# Minibinder variants against a Gammaproteobacteria transcriptional repressor

The target is a transcriptional repressor from Gammaproteobacteria.

Target sequence: MTAIEKLTQPSQLSCDRFVREAERRRITAISRSQAWKLEKEGRFPPRIKLGSRSVVWRLSDLTQWLDKQAGQHSEDA

Starting binder sequence: NHNEPAEDAAAERTPEGRMHAIVIRMIGRQIRMIRESGMQRMPRNRALLRSNIDMLKDVRDNAKSGRQRRQAIRLIRQARALLAQ

This is the structural model for those sequences.
């Protein structure tokens, strides 16, 4: 692997964004009620409320939560 | 149009004002990055710009800080200009 090949690797840090409920459900594969239950227990990323009918999540928070579920012992590292 | 800076600062310190600030800052960075890269025609970036406009409209309509409302309006205009290209 040459230095040029390393420079052309995609940056994942520039892919963060906000997502709404439908995409959150696709990403996490849990229902709205399950997500709220886990959030109340401090076990799910908190919602970002923009208004009374507008809730989003940060994508990076959701992917970190998924990594935690897949490797439940590694998050202390 | 005429908001006292102290009233804006107080509104921005509330939980909702802080959430609006997070969204404004991240979306502003994303719009700037898309513009500077010239990649506004990529389908992923166009979808992101449309989604950002929807979120900024929520900030515009709910922010009690006139400063944050003006920031949201400005960012909407910038995102729309990119989508027109």
């Amino acid at each position: 692997m040459t230095a040029i090949e390393k420079l052309t690797q995609p940056s994942q840090l520039s892919c963060d964004r906000f997502v709404r409920e439908a995409e959150r459900r696709r990403i996490t594969a849990i229902s709205r009620s399950q997500a709220w239950k886990l959030e109340k227990e401090g076990r799910f990323p908190p919602r970002i409320k923009l208004g009374s009918r507008s809730v989003v999540w940060r994508l990076s928070d959701l992917t970190q939560w998924l990594d935690k579920q897949a490797g439940q012992h590694s998050e202390d590292a | 149009n005429h908001n006292e800076p102290a009233e804006d600062a107080a509104a921005e310190r509330t939980p909702e004002g802080r959430m609006h600030a997070i969204v404004i800052r991240m979306i502003g960075r994303q719009i700037r990055m898309i513009r500077e890269s010239g990649m506004q025609r990529m389908p992923r970036n166009r979808a992101l710009l449309r989604s950002n406009i929807d979120m900024l409209k929520d900030v515009r309509d709910n922010a009690k800080s006139g400063r944050q409302r003006r920031q949201a309006i400005r960012l909407i205009r910038q995102a729309r200009a990119l989508l027109a290209q």

All structures and binding effects described here are predicted by computer, and none has been measured in a laboratory.

## Around target R20 and L50

Problem: Binder D54, on helix 3, only grazes target R20. What does D54H do?

Solution: Computed binding goes down sharply, and the parent sequence keeps D54. The variant cannot be placed reliably on the target, so there are no contacts to interpret. The histidine ring may be too bulky beside the arginine.

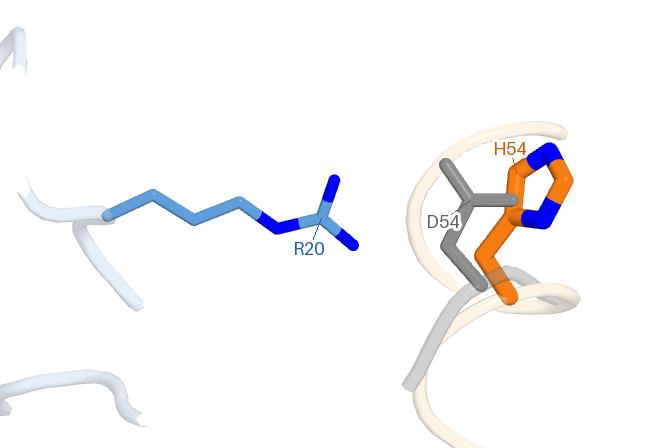
D54H beside target R20, with the old side chain in gray, the new one in orange and the target in blue. Dashes in these pictures mark polar contacts in a single prediction; the description keeps to bonds found in a majority of the models.

Problem: D54L replaces the same aspartate, at the edge of target R20, with a hydrophobic side chain. How does it rank?

Solution: It ranks far worse and is dropped. Again no reliable complex emerges, though a sizeable nonpolar group is plausibly a poor neighbor for a charged arginine.

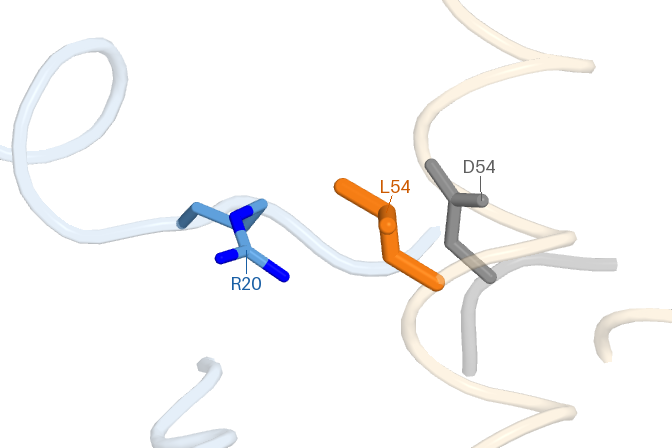
D54L beside target R20.

Problem: Binder H20, on helix 2, rests against target L50 and hydrogen-bonds to its backbone. What follows from H20M?

Solution: The substitution is predicted to be neutral, so H20 stays. Methionine still lies against L50 but loses the hydrogen bond. Binder N62 gains one to the backbone of the same leucine, which may compensate.

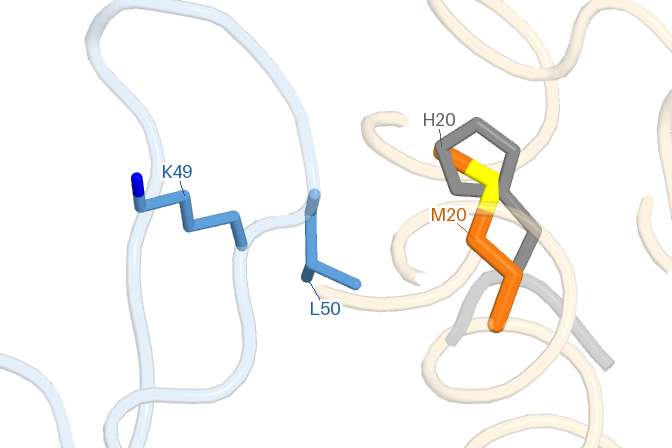
H20M with target K49 and L50.

Problem: D54S puts a small hydroxyl side chain where the binder's aspartate brushes target R20. How does this variant fare?

Solution: It outperforms the parent sequence in silico, and D54S is carried forward. Serine forms a hydrogen bond to R20. Although aspartate has the complementary charge, it hardly engages the arginine, which suggests that placement matters more than charge here.

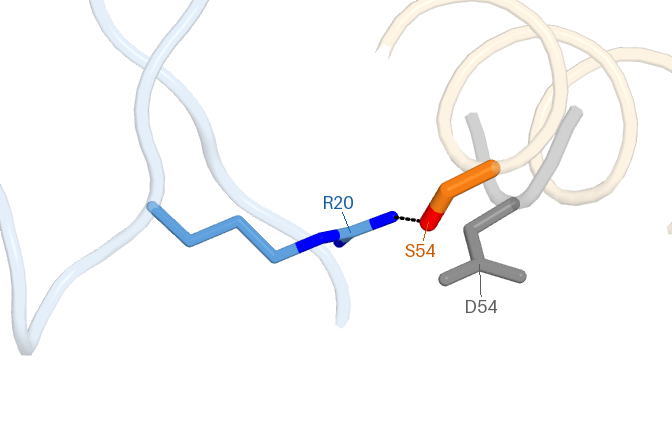
D54S beside target R20.

## Target F18 and its surroundings

Problem: Binder M26, on helix 2, lies across target D16, R17 and F18. What is the effect of M26W?

Solution: Computed binding goes down, and M26 is retained. Tryptophan touches D16 and F18 but loses R17. Its rigid ring probably follows this surface less well than a flexible chain does.

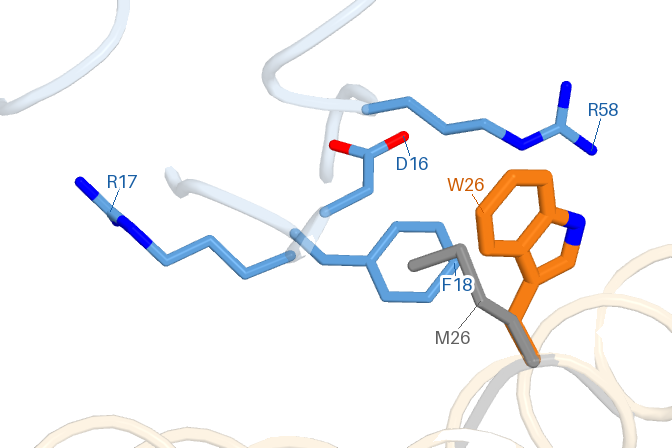
M26W with target D16, R17, F18 and R58.

Problem: Binder S54 hydrogen-bonds to target R20. How does S54V compare?

Solution: It is predicted to be strongly deleterious, so serine stays. The variant has no dependable bound structure. Valine removes the hydroxyl and adds a nonpolar branch close to the backbone, and either change could be responsible.

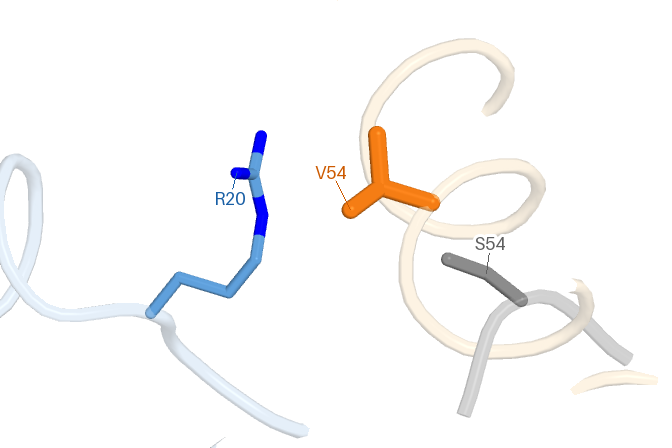
S54V beside target R20.

Problem: Binder R44, on helix 3, makes glancing contact with target C15. What happens when R44Q removes its charge?

Solution: The variant ranks about level with the parent sequence and is not adopted. Glutamine makes no lasting contact with the target, so the arginine's light touch probably contributes little.

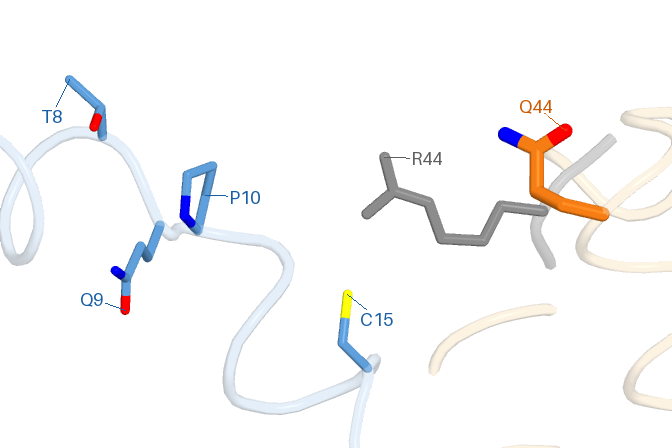
R44Q with target T8, Q9, P10 and C15.

Problem: Binder I22, on helix 2, just reaches target F18. What does the larger, aromatic side chain of I22Y do?

Solution: Computed binding is essentially unchanged, and I22 remains. Tyrosine sits against target F18, I48 and R58 and hydrogen-bonds to R58. The contacts do not explain why these additions bring no gain.

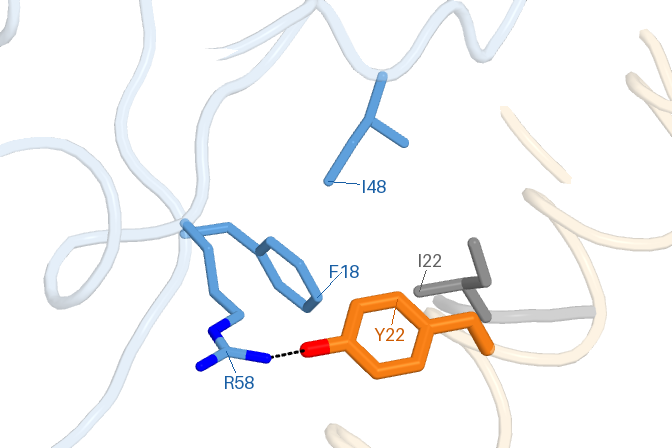
I22Y with target F18, I48 and R58.

Problem: Binder M55, on helix 3, presses against target F18, R20 and V56. Where does M55I rank?

Solution: It ranks far better, and M55I joins D54S in the parent sequence. Isoleucine keeps F18 and V56 but gives up R20, while binder V23 loses its contact with target L50. The gain may therefore come from quality of fit: a compact, branched side chain could suit this hydrophobic patch and has less flexibility to lose on binding.

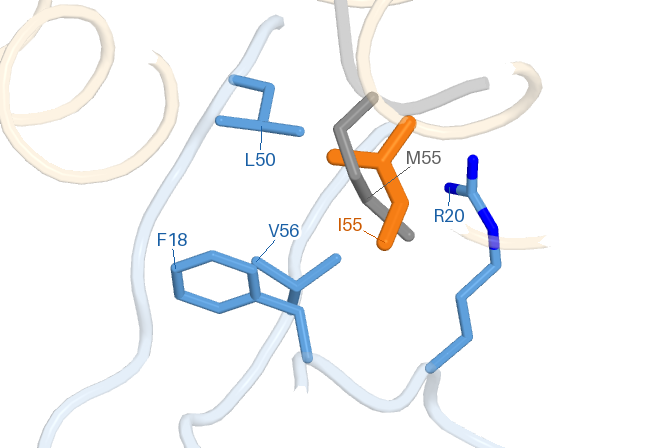
M55I with target F18, R20, L50 and V56.

Problem: Binder I55 sits against target F18 and V56. What comes of swapping it for its isomer in I55L?

Solution: The variant underperforms by a wide margin in silico, so isoleucine is kept. Leucine touches F18 but not V56, although binder V23 regains target L50. The two side chains have the same size and similar hydrophobicity, so the position of the branch is the likely difference.

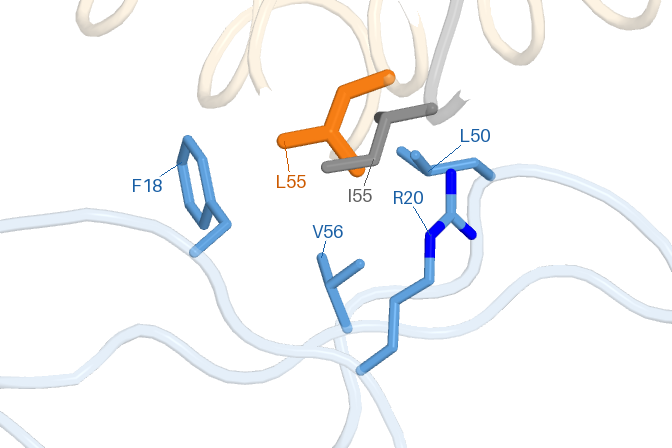
I55L with target F18, R20, L50 and V56.

Problem: With I55 in place, binder S54 hydrogen-bonds to target R20 through both side chain and backbone. How does S54L fare in this setting?

Solution: Computed binding goes down steeply, and S54 stays. Leucine leans on R20 with neither hydrogen bond. New contacts from binder R29 to target L13 and from binder I55 to target R20 apparently cannot make up for putting nonpolar bulk at this polar site.

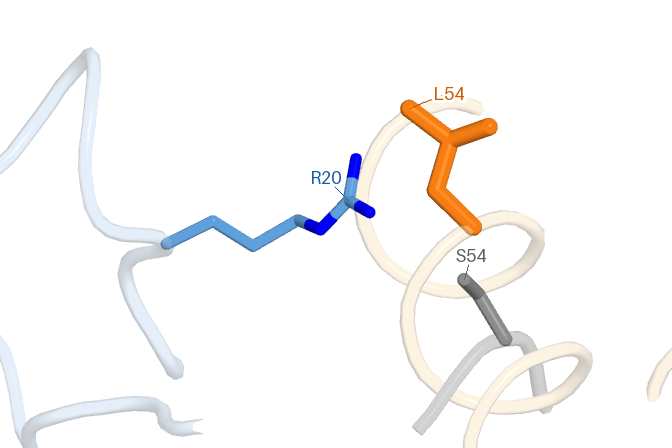
S54L beside target R20.

Problem: Binder M26 spans target D16, R17 and F18. What does M26Q, a polar substitution of similar length, change?

Solution: It is predicted to be neutral and is not carried forward. Glutamine keeps F18, loses D16 and R17, and hydrogen-bonds to target R58. The new bond may offset the lost packing.

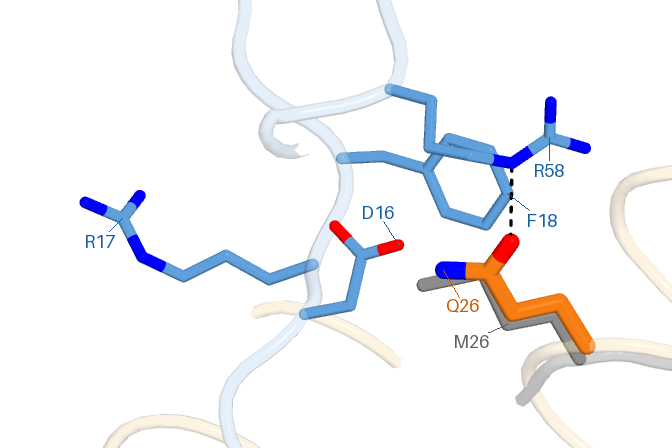
M26Q with target D16, R17, F18 and R58.

Problem: Binder S51, on helix 3, skims target F18. What happens when S51A removes its hydroxyl?

Solution: The ranking hardly moves, and the parent sequence keeps S51. Alanine has no consistent contact with the target, while binder V23 picks up target L50 and binder M26 picks up target R58. This hydroxyl appears dispensable.

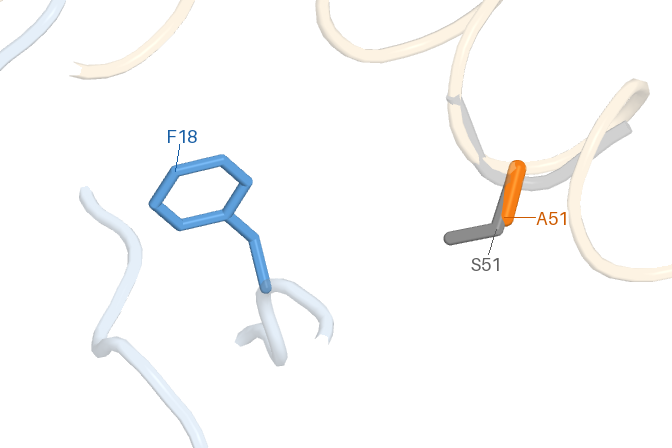
S51A beside target F18.

## The target strand at I48 and helix at L13

Problem: Binder M19, on helix 2, lies against target I48 and K49. What is the result of removing its side chain with M19G?

Solution: Computed binding goes up, and M19G enters the parent sequence. Glycine only brushes target I48, K49 and L50, but binder E16, I22 and V23 gain contacts with target G51, F18 and L50, respectively. Binder D58 stops packing against target S54. Removing the methionine may let helix 2 settle more snugly, outweighing the usual cost of glycine in a helix.

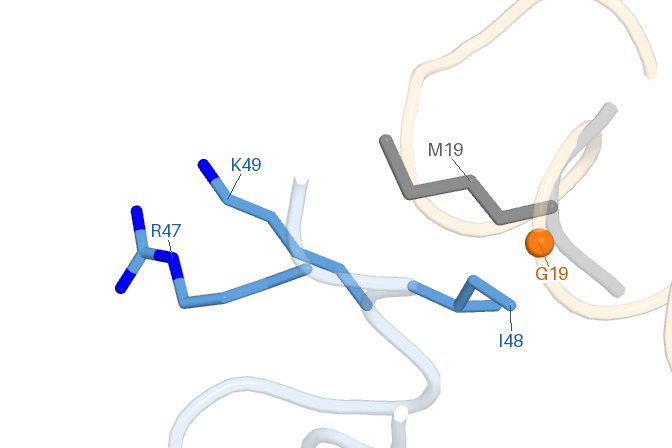
M19G with target R47, I48 and K49.

Problem: Binder Q30, on helix 2, rests on target L13 and hydrogen-bonds to the backbones of target L13 and D16. How does the shorter amide of Q30N compare?

Solution: It ranks about the same, so Q30 stays. Asparagine keeps the bond to D16 and trades L13 for contact with target C15, while binder L48 gains target R17. These changes may roughly cancel.

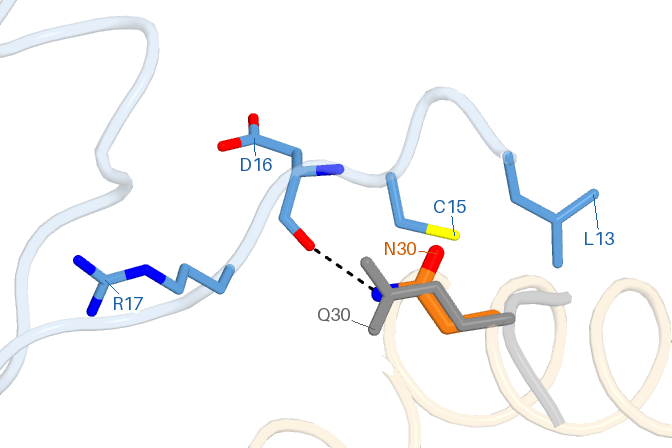
Q30N with target L13, C15, D16 and R17.

Problem: Binder R44 now lightly touches target S14 and C15. What does R44K, which preserves the positive charge, do?

Solution: Computed binding holds steady, and R44 is retained. Lysine makes the same faint contacts, consistent with a position that has little influence on the interface.

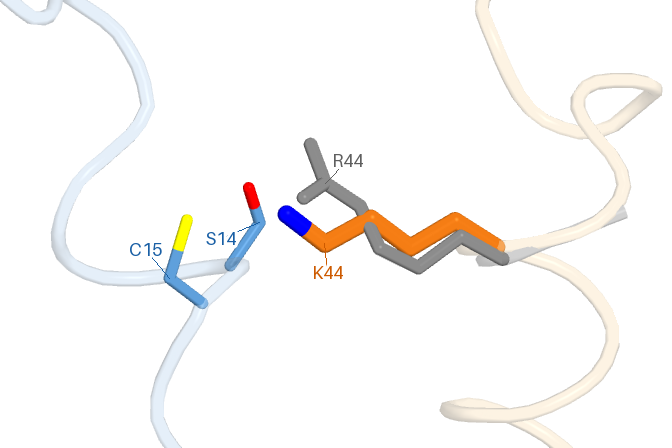
R44K with target S14 and C15.

Problem: Binder M33, on helix 2, nestles against target P10 and L13. How does M33I perform?

Solution: It roughly matches the parent sequence in silico and is set aside. Isoleucine makes no persistent contact with the target, which suggests that methionine's packing here adds little.

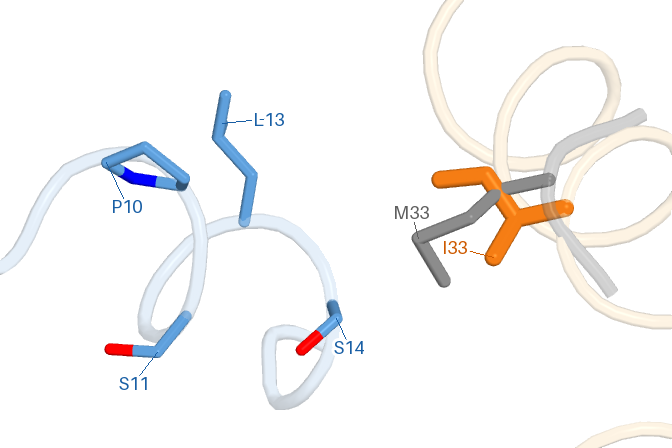
M33I with target P10, S11, L13 and S14.

Problem: Binder R29, on helix 2, grazes target T8 and L13. What follows from R29N?

Solution: The substitution is predicted to be neutral, leaving R29 in place. The shorter asparagine holds no regular contact with the target, but there was probably little to lose.

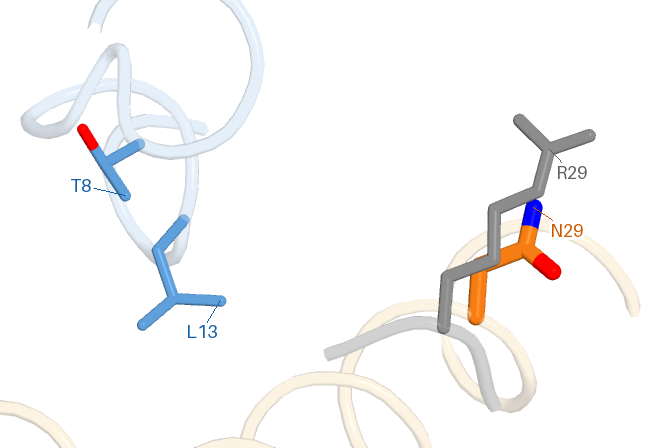
R29N with target T8 and L13.

Problem: M33R puts a positive charge where the binder's methionine meets target P10 and L13. Where does it rank?

Solution: It ranks alongside the parent sequence, which keeps M33. Arginine only skims L13, again suggesting that close packing at this position is optional.

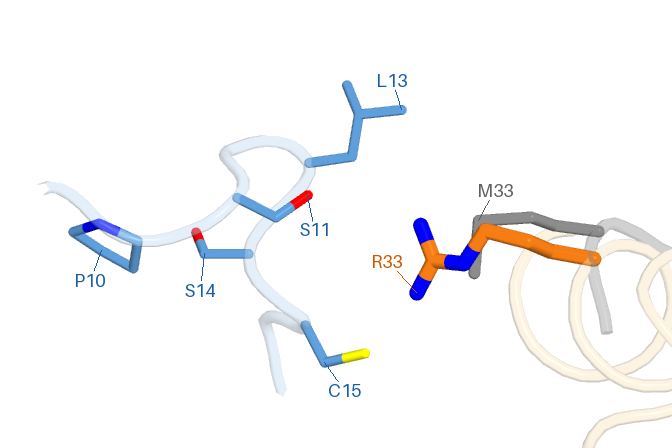
M33R with target P10, S11, L13, S14 and C15.

## The interface as a whole

The best variant is M19G+D54S+M55I, which ranks far better than the starting design in predicted binding.

Final binder sequence: NHNEPAEDAAAERTPEGRGHAIVIRMIGRQIRMIRESGMQRMPRNRALLRSNISILKDVRDNAKSGRQRRQAIRLIRQARALLAQ

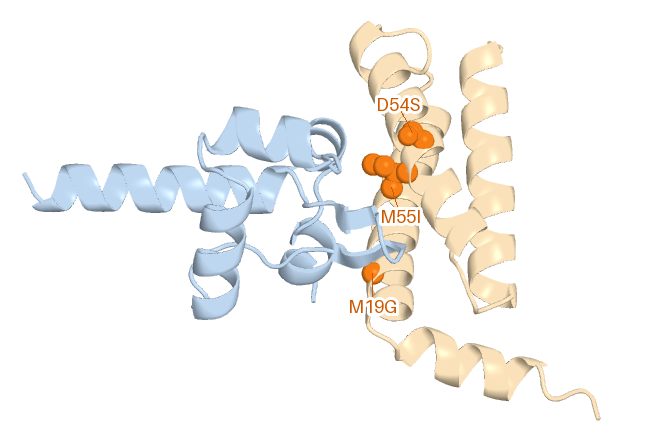
The final complex, with the target in pale blue, the binder in pale orange and the side chains that differ from the start as orange spheres.

The predictions favor a hydrophobic center built around target F18, which binder I22, V23, M26, I27 and I55 all contact. Shape appears decisive at binder position 55, where isoleucine ranks far above both methionine and leucine. Position 26 accepts flexible methionine or glutamine, while tryptophan is disfavored. Position 22 tolerates tyrosine without benefit.

Beside target R20, the predictions favor a small hydrogen-bonding residue at binder position 54. Serine ranks above aspartate, and histidine, leucine and valine are the ones to avoid. Binder D58 adds a salt bridge to target R20 and a hydrogen bond to target S54, although no variant tests its importance directly.

Along the target strand from I48 to G51, glycine is favored over methionine at binder position 19, and binder E16, H20, V23, D58 and N62 gather around target L50. Toward the target's T8 to D16 stretch, the substitutions tried at binder positions 29, 30, 33 and 44 leave computed binding about the same. Overall, the predictions favor close fit over added contacts: isoleucine at binder position 55, serine at 54 and minimal bulk at 19.